# Substitutions in an antibody Fv modelled against an MqsA family antitoxin

The target is a type II toxin-antitoxin system MqsA family antitoxin from Bacillota.

Target sequence: MDCFLCKGKLTESTTTYVADLGNIIVIVKNVPCHKCIQCGEESFSGTVVAQLERIVDQLRSTLTEIAVVNYDNRAA

Starting Fv, numbered sequentially along each chain: VH: QVQLVQSGAEVKKPGASVKVSCKAFGYEFANLSIHWVRQAPGQGLEWVGWIRILFGTKRYAQKFQGRVTMTRDTSISTAYMELSRLRSDDTAVYYCARSASWKSNILASWGQGTMVTVSS VL: DIQMTQSPSSVSASVGDRVTIACQASQYISNNLNWYQQRPGKAPQLLIYAASNLFSGVPSRFSGSGSGTDFTLTINSLQPEDFATYYCQQSRFYPLTFGGGTKLEIK

Folding the sequences together gives this model.
Amino acid sequence: MDCFLCKGKLTESTTTYVADLGNIIVIVKNVPCHKCIQCGEESFSGTVVAQLERIVDQLRSTLTEIAVVNYDNRAA
Amino acid sequence: QVQLVQSGAEVKKPGASVKVSCKAFGYEFANLSIHWVRQAPGQGLEWVGWIRILFGTKRYAQKFQGRVTMTRDTSISTAYMELSRLRSDDTAVYYCARSASWKSNILASWGQGTMVTVSS
Amino acid sequence: DIQMTQSPSSVSASVGDRVTIACQASQYISNNLNWYQQRPGKAPQLLIYAASNLFSGVPSRFSGSGSGTDFTLTINSLQPEDFATYYCQQSRFYPLTFGGGTKLEIK
Repeated sequence: MDCFLCKGKLTESTTTYVADLGNIIVIVKNVPCHKCIQCGEESFSGTVVAQLERIVDQLRSTLTEIAVVNYDNRAA
Repeated sequence: QVQLVQSGAEVKKPGASVKVSCKAFGYEFANLSIHWVRQAPGQGLEWVGWIRILFGTKRYAQKFQGRVTMTRDTSISTAYMELSRLRSDDTAVYYCARSASWKSNILASWGQGTMVTVSS
Repeated sequence: DIQMTQSPSSVSASVGDRVTIACQASQYISNNLNWYQQRPGKAPQLLIYAASNLFSGVPSRFSGSGSGTDFTLTINSLQPEDFATYYCQQSRFYPLTFGGGTKLEIK
């Protein structure tokens, strides 16, 4: 698959996803992504997006101001 | 191919509100952000804000804070921008644009624009 | 807010000419500078991102350079379809801000 921006080669990588939801900051480490080796732009698959949604939904019910979790440990 | 299709032109009176829609095609809508940029007739481009689709988090330019609301409906791949308490200097073409990646502010694909005219 | 100053505000040129457009940021923005082309009556289109990277499908006669505060867009061998308005945009600090535009006209 080619990078949308520059048509460079994509490689499998991981990234840290950060979302500030107002009442909680969620940090998800080791999220699978594709990274362009030419320009560095990152992208997620639909499966990864769905899993991020599940992870954050589970964390919304906690009584904490910040949550740091690993993507791999948050399977449904 | 990526395509953003916006709702039609609007004519409003001062004090009213307008809600512009932006329907996305050809990519995973939840992965990215939608930015809103406006252009008054004969003028340059002005950034209004963005919404990151996955969790609905938002960032607005300070001058629009309190008057703009950005939302999305992932079930129909559509983003919205609502601007309230309209005044004549809000007359502009309002564009939606998708980000190049989940965290970038590069505006890679643009909608066709929605003319909003505010006149008495 | 970061002020983006483009110069010139307009330029007349002939098909085949080389044109250079300047963009200056009021503060350091590293390479976080993008260029857009807007043809009359149309939405803007991305040309260059991160100061010097050519967006997919954009002709190689377009190039960008610069870093920090001073950036240029160069169009080599102008074609009839290049007559449009060009905007720079900084993407490092909020609010995102655009230059005032440079209108490129046929001589």

Every structure and effect described here comes from comparing computed models of the complex, and none has been measured.

## The heavy-chain loops around target F44 and V49

The first candidate makes two heavy-chain substitutions, F to N at position 55 and A to L at position 100. F55, in CDR-H2, lies across target Y17, A19, L21, E53 and V56, while A100, in CDR-H3, rests against target L5. With both applied, binding to the target is predicted to be sharply reduced. The Fv no longer has a reliable placement, so there are no new contacts to read. Asparagine is probably a poor cover for that largely hydrophobic patch, and leucine may crowd a space that suits alanine, but either could account for the loss. The starting design remains the baseline.

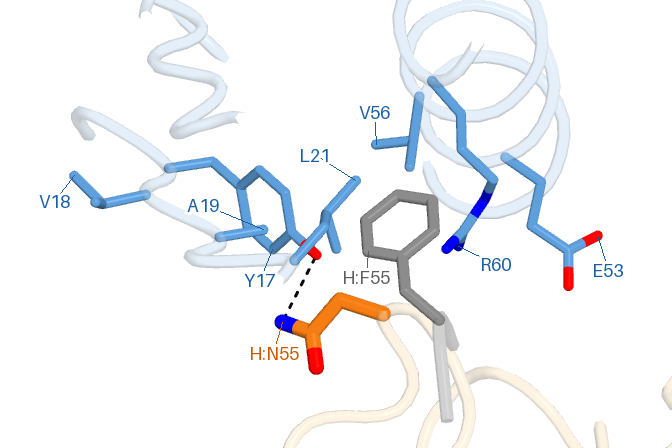
Heavy-chain F to N at position 55 beside target Y17, A19, L21, E53 and V56, with the old side chain gray, the new one orange and target residues blue. In every panel, a dashed line is a polar contact in that particular model; the text follows the consensus of the predictions, so the two can differ.

Next come A to L at position 30 and K to S at position 103, both in the heavy chain. A30, in CDR-H1, grazes target V49, and K103, in CDR-H3, forms a salt bridge with target E42. When these are introduced, the modelled complex is about as tight as before, and neither is kept. L30 finds no lasting partner, and S103 only brushes target Y17 and F44. Heavy-chain N31 also loses its hydrogen bond to the backbone of target F44, and light-chain F55 comes off target F4. The contacts do not explain why these losses cost so little.

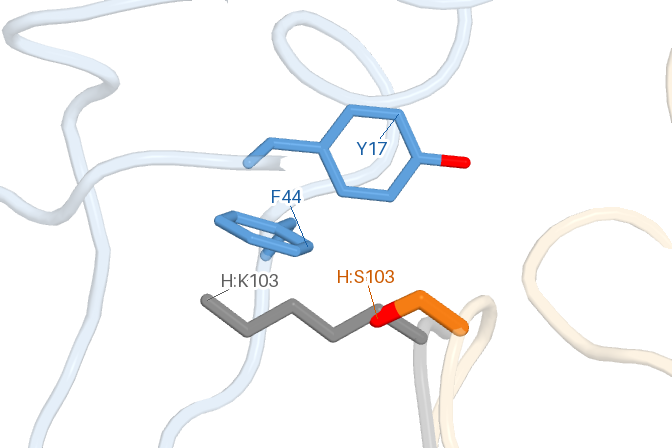
Heavy-chain K to S at position 103 near target Y17 and F44, with the old binder laid onto the new pose.

In the baseline, heavy-chain N31 of CDR-H1 makes that backbone hydrogen bond and also leans on target V49. Once N to Q at position 31 is in the sequence, affinity is expected to be essentially unchanged. Glutamine preserves both interactions, which suggests there is room for the same amide on a longer stem. The baseline keeps asparagine.

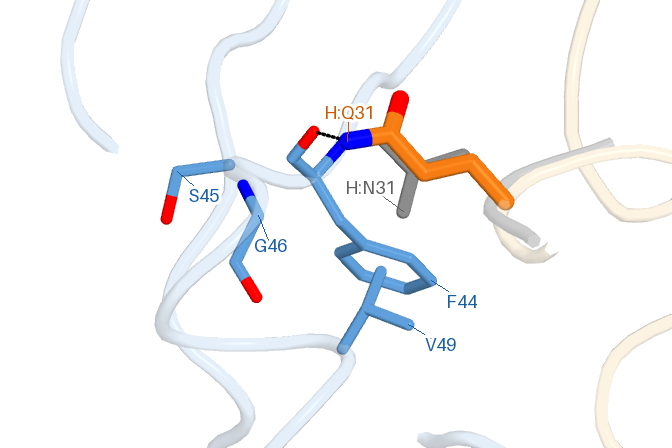
Heavy-chain N to Q at position 31, with target F44, S45, G46 and V49.

## Around the target's N-terminal loop

At the end of CDR-H3, heavy-chain S109 makes only glancing contact with target F4. With S to T at position 109 applied, predicted binding is maintained, and the baseline stays as it is. Threonine touches F4 just as lightly, so its extra methyl group seems to bury little. Heavy-chain V2, in the framework, loses its contact with F4 at no evident cost.

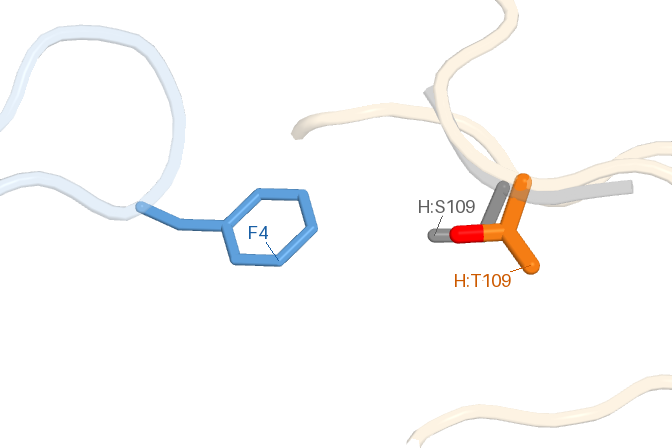
Heavy-chain S to T at position 109, next to target F4.

The following candidate has L to K at light-chain position 54, where the CDR-L2 leucine just reaches target L5 and C6. When lysine is introduced, the computed stability of the complex is little different, and the substitution is set aside. The same faint contacts persist despite the new charge, so this side chain probably has little to do with the interface.

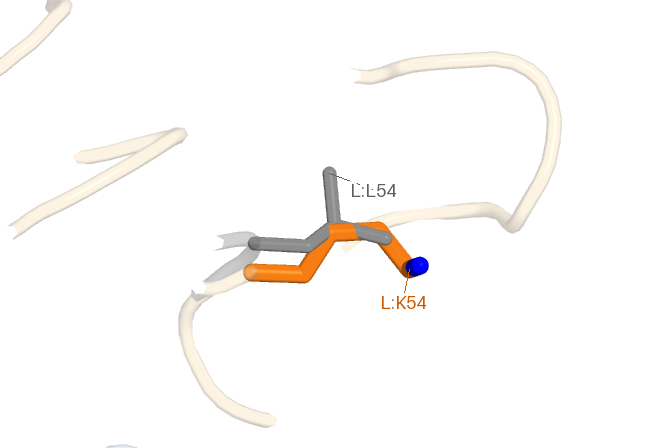
Light-chain L to K at position 54, with no target residue close enough to be drawn.

## CDR-H2 and CDR-H3 against the helix and strands

In heavy-chain CDR-H2, R to L at position 52 is paired with L to R at position 54. R52 skims target V18, whereas L54 sits against V49 and E53 on the target's helix. Once both are in the sequence, predicted affinity is lower, and they are dropped. No dependable pose emerges. One might expect arginine to pair with target E53, but it may be unable to replace leucine's compact nonpolar fit against the helix. This candidate alone cannot separate the two positions.

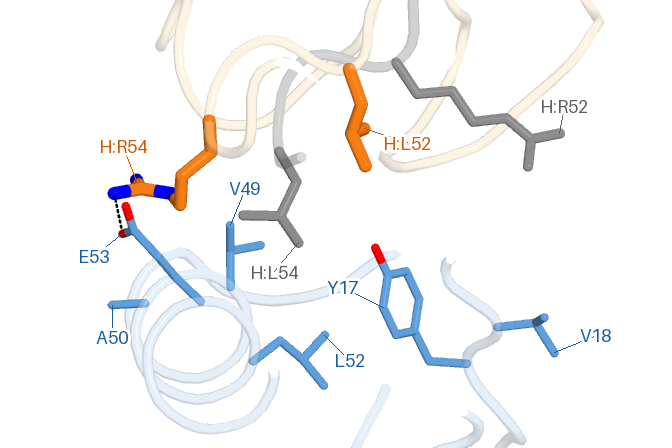
Heavy-chain L to R at position 54 and R to L at position 52, with target Y17, V18, V49, L52 and E53.

In heavy-chain CDR-H3, S to K at position 101 comes with K to H at position 103. The original residues engage adjacent acids on a target strand, S101 through a hydrogen bond to E41 and K103 through its salt bridge with E42. With this pair applied, modelled binding is greatly reduced, and the baseline is retained. The binding geometry is too uncertain to interpret. A lysine near E41 looks attractive by charge, yet it may be too long for serine's place, while a mostly neutral histidine would be a weaker partner for E42.

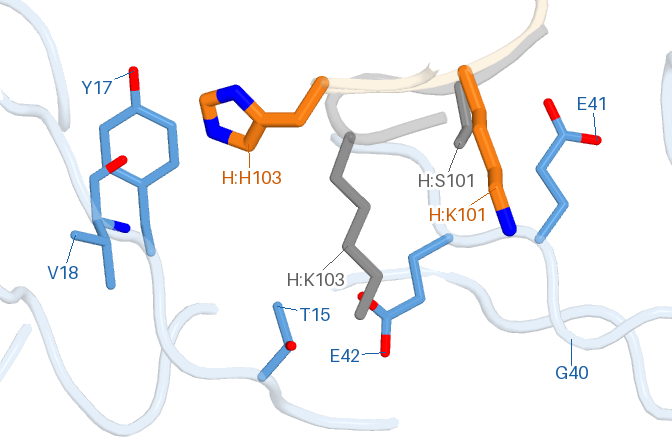
Heavy-chain S to K at position 101 and K to H at position 103, with target T15, Y17, E41 and E42.

Another heavy-chain candidate combines S to N at position 101 with W to D at position 102. Alongside the serine's bond to target E41, the tryptophan lies against target Y17 and F44. When these are introduced, the complex is predicted to be weaker, and neither is carried forward. Again the Fv cannot be placed with confidence. Replacing a broad indole with a small carboxylate plausibly removes aromatic packing and puts negative charge near target E41 and E42, though the asparagine may contribute too.

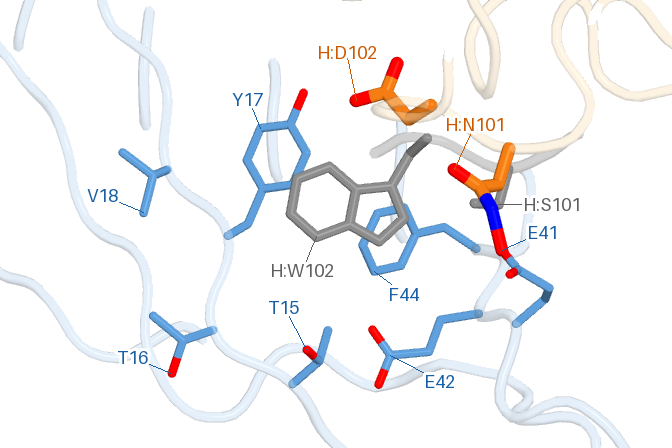
Heavy-chain W to D at position 102 and S to N at position 101, with target Y17, E41, E42 and F44.

L to P at heavy-chain position 54 changes only the leucine that meets target V49 and E53. Once proline is in the sequence, computed affinity is lower, so leucine stays. Without a trustworthy pose, the reason is an inference: proline reaches less far and restricts the backbone, which could also disturb the neighbouring heavy-chain F55. Both candidates lacking this leucine fare worse, consistent with a need for its packing against the helix.

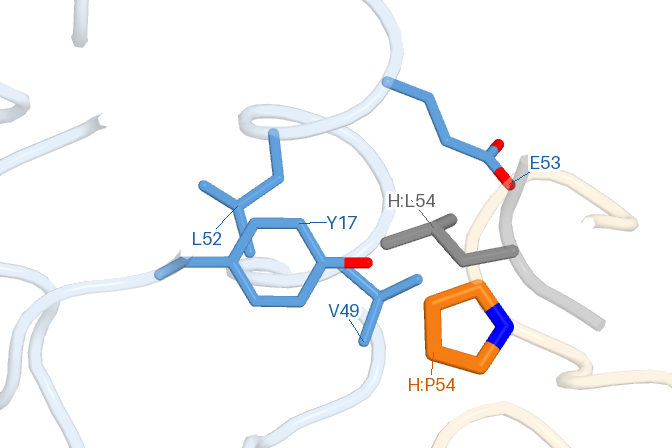
Heavy-chain L to P at position 54, with target Y17, V49, L52 and E53.

## The light chain and the strand-facing heavy-chain residues

Light-chain F93, in CDR-L3, has no persistent contact with the target. With F to S at position 93 applied, binding is expected to hold about level, and the baseline is unchanged. Serine is likewise out of contact, so the ring apparently offers the target little. Heavy-chain V2 again comes away from target F4 without a clear penalty.

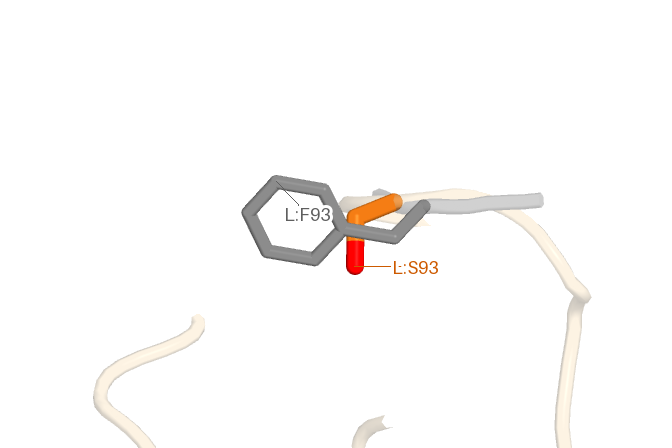
Light-chain F to S at position 93, with no target residue near enough to show.

R to V at heavy-chain position 52 revisits the arginine that skims target V18, this time alone. When valine is introduced, the modelled complex is neither clearly tighter nor weaker, and it is not adopted. Valine makes no sustained contact with the target. The arginine thus appears dispensable, which points toward heavy-chain position 54 in the earlier double substitution, although leucine at 52 is never tested by itself.

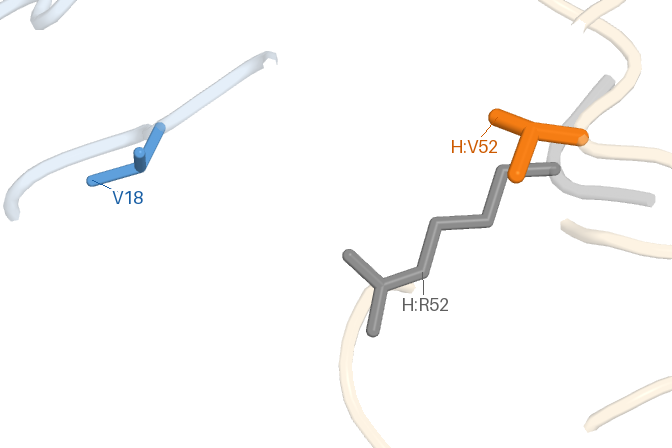
Heavy-chain R to V at position 52, beside target V18.

The next candidate spans both chains, with S to L at heavy-chain position 101 and Y to V at light-chain position 49. The serine bonds to target E41, and the framework tyrosine covers target L5, C6 and C39. Once both substitutions are in the sequence, predicted affinity is much lower, and they are discarded. The model settles on no convincing arrangement. Leucine's side chain cannot hydrogen-bond, and valine is probably too short to cover the tyrosine's patch. Every candidate that replaces heavy-chain S101 does worse, but each carries a second substitution, so the serine's own share is unresolved.

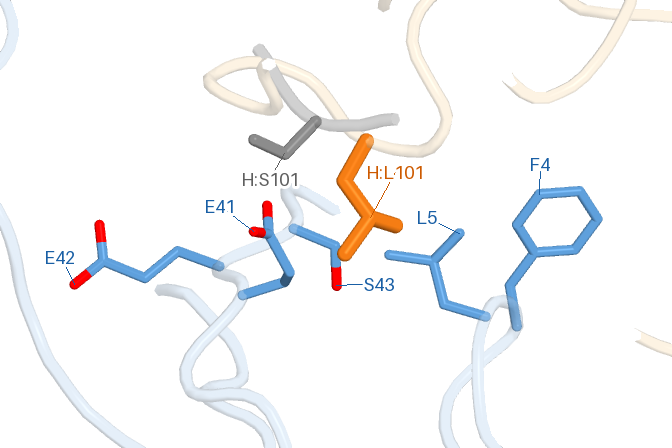
Heavy-chain S to L at position 101, with target F4, L5, E41, E42 and S43.

## The rim of the interface

Back in CDR-H1, heavy-chain A30 only grazes V49 on the target's helix. With A to K at position 30 applied, binding to the target is predicted to be enhanced, and this candidate becomes the baseline. The lysine forms a salt bridge with target E53, one helical turn beyond V49. Length and positive charge together probably explain the gain, since the leucine tried here earlier, as part of a pair, finds no stable contact.

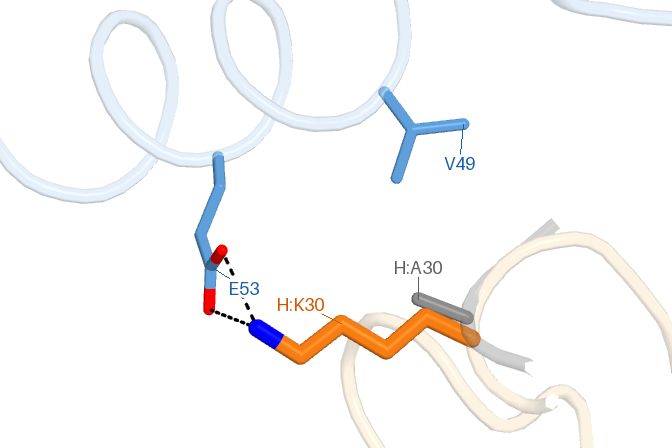
Heavy-chain A to K at position 30, with target V49 and E53.

On that background comes N to D at heavy-chain position 105, a CDR-H3 residue with no regular target partner. When aspartate is introduced, the computed complex is tighter, and it joins K30 in the baseline. D105 makes no steady contact either. However, the salt bridge from heavy-chain K103 to target E42, seen in the starting design but not in the preceding baseline, returns. The aspartate may help position the loop, though the contacts do not show how.

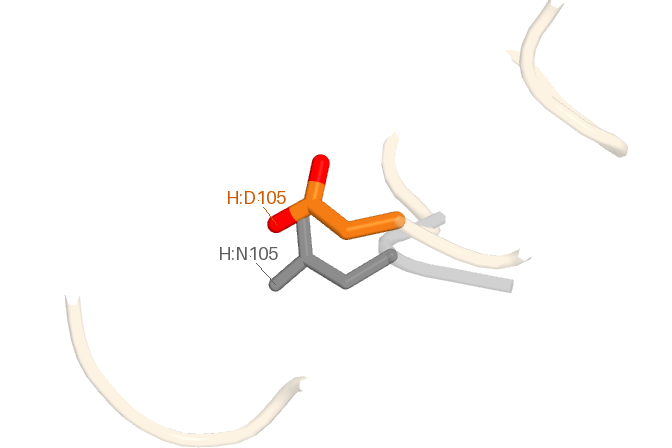
Heavy-chain N to D at position 105, with no target residue within drawing range.

T to I at heavy-chain position 57 is then combined with N to F at light-chain position 53. T57, in CDR-H2, rests on target L21, and N53, in CDR-L2, lightly touches target C39. Once both are in the sequence, affinity is expected to be higher, and both are kept. Isoleucine holds on to target L21 and extends to A19, while phenylalanine lies against target Q38 and C39. Each trades a polar side chain for a larger nonpolar one that probably buries more surface, but neither can be credited separately.

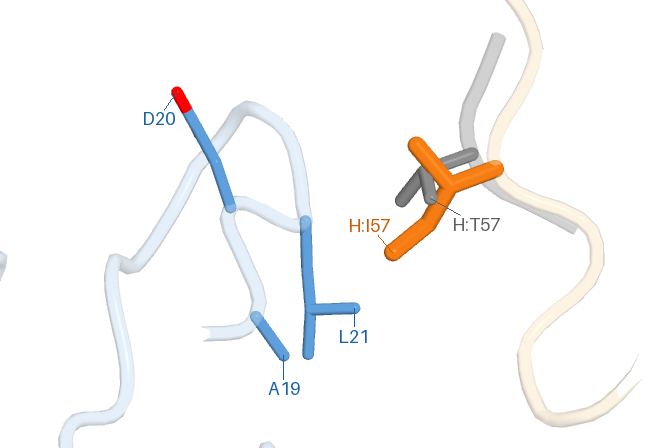
Heavy-chain T to I at position 57, with target A19, D20 and L21.

## The interface as a whole

The best design carries heavy-chain K30, I57 and D105 together with light-chain F53. It is predicted to bind far better than the starting Fv, although confidence in its modelled interface is only moderate.

Final Fv: VH: QVQLVQSGAEVKKPGASVKVSCKAFGYEFKNLSIHWVRQAPGQGLEWVGWIRILFGIKRYAQKFQGRVTMTRDTSISTAYMELSRLRSDDTAVYYCARSASWKSDILASWGQGTMVTVSS VL: DIQMTQSPSSVSASVGDRVTIACQASQYISNNLNWYQQRPGKAPQLLIYAASFLFSGVPSRFSGSGSGTDFTLTINSLQPEDFATYYCQQSRFYPLTFGGGTKLEIK

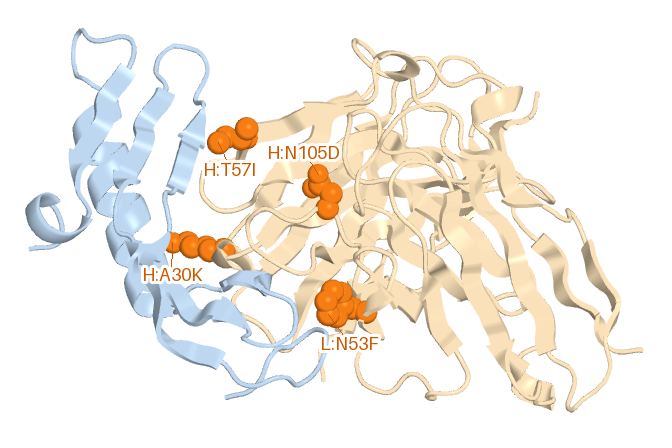
The whole final complex, with the target pale blue, the binder pale orange and the side chains that differ from the start as orange spheres.

The predictions favor broad nonpolar coverage of this target. In the heavy chain, that means leucine at 54 against the target's helix, an aromatic ring at 55 spanning helix and strand, and tryptophan at 102 against target Y17 and F44. The target's loop around F4 and L5 is held by heavy-chain R98, A100, I106 and A108 and by light-chain Y49, F55 and S56. Isoleucine at heavy-chain 57 and phenylalanine at light-chain 53, favored as a pair, extend this coverage.

They also favor well-placed partners for the target's acids: in the heavy chain, lysine at 30 for E53 and small hydroxyl side chains at 101 and 104 for E41. Heavy-chain lysine 103 pairs with target E42, perhaps helped by aspartate at 105, although one candidate gives up that bridge with little effect.

The models argue against proline at heavy-chain 54. Less certainly, because the substitutions come in pairs, they disfavor arginine there, larger residues at heavy-chain 100 and 101, and small replacements for the aromatics at heavy-chain 55 and 102 and light-chain 49. What they favor is keeping this core intact and adding charge or nonpolar surface at the rim, where a matching target residue is within reach.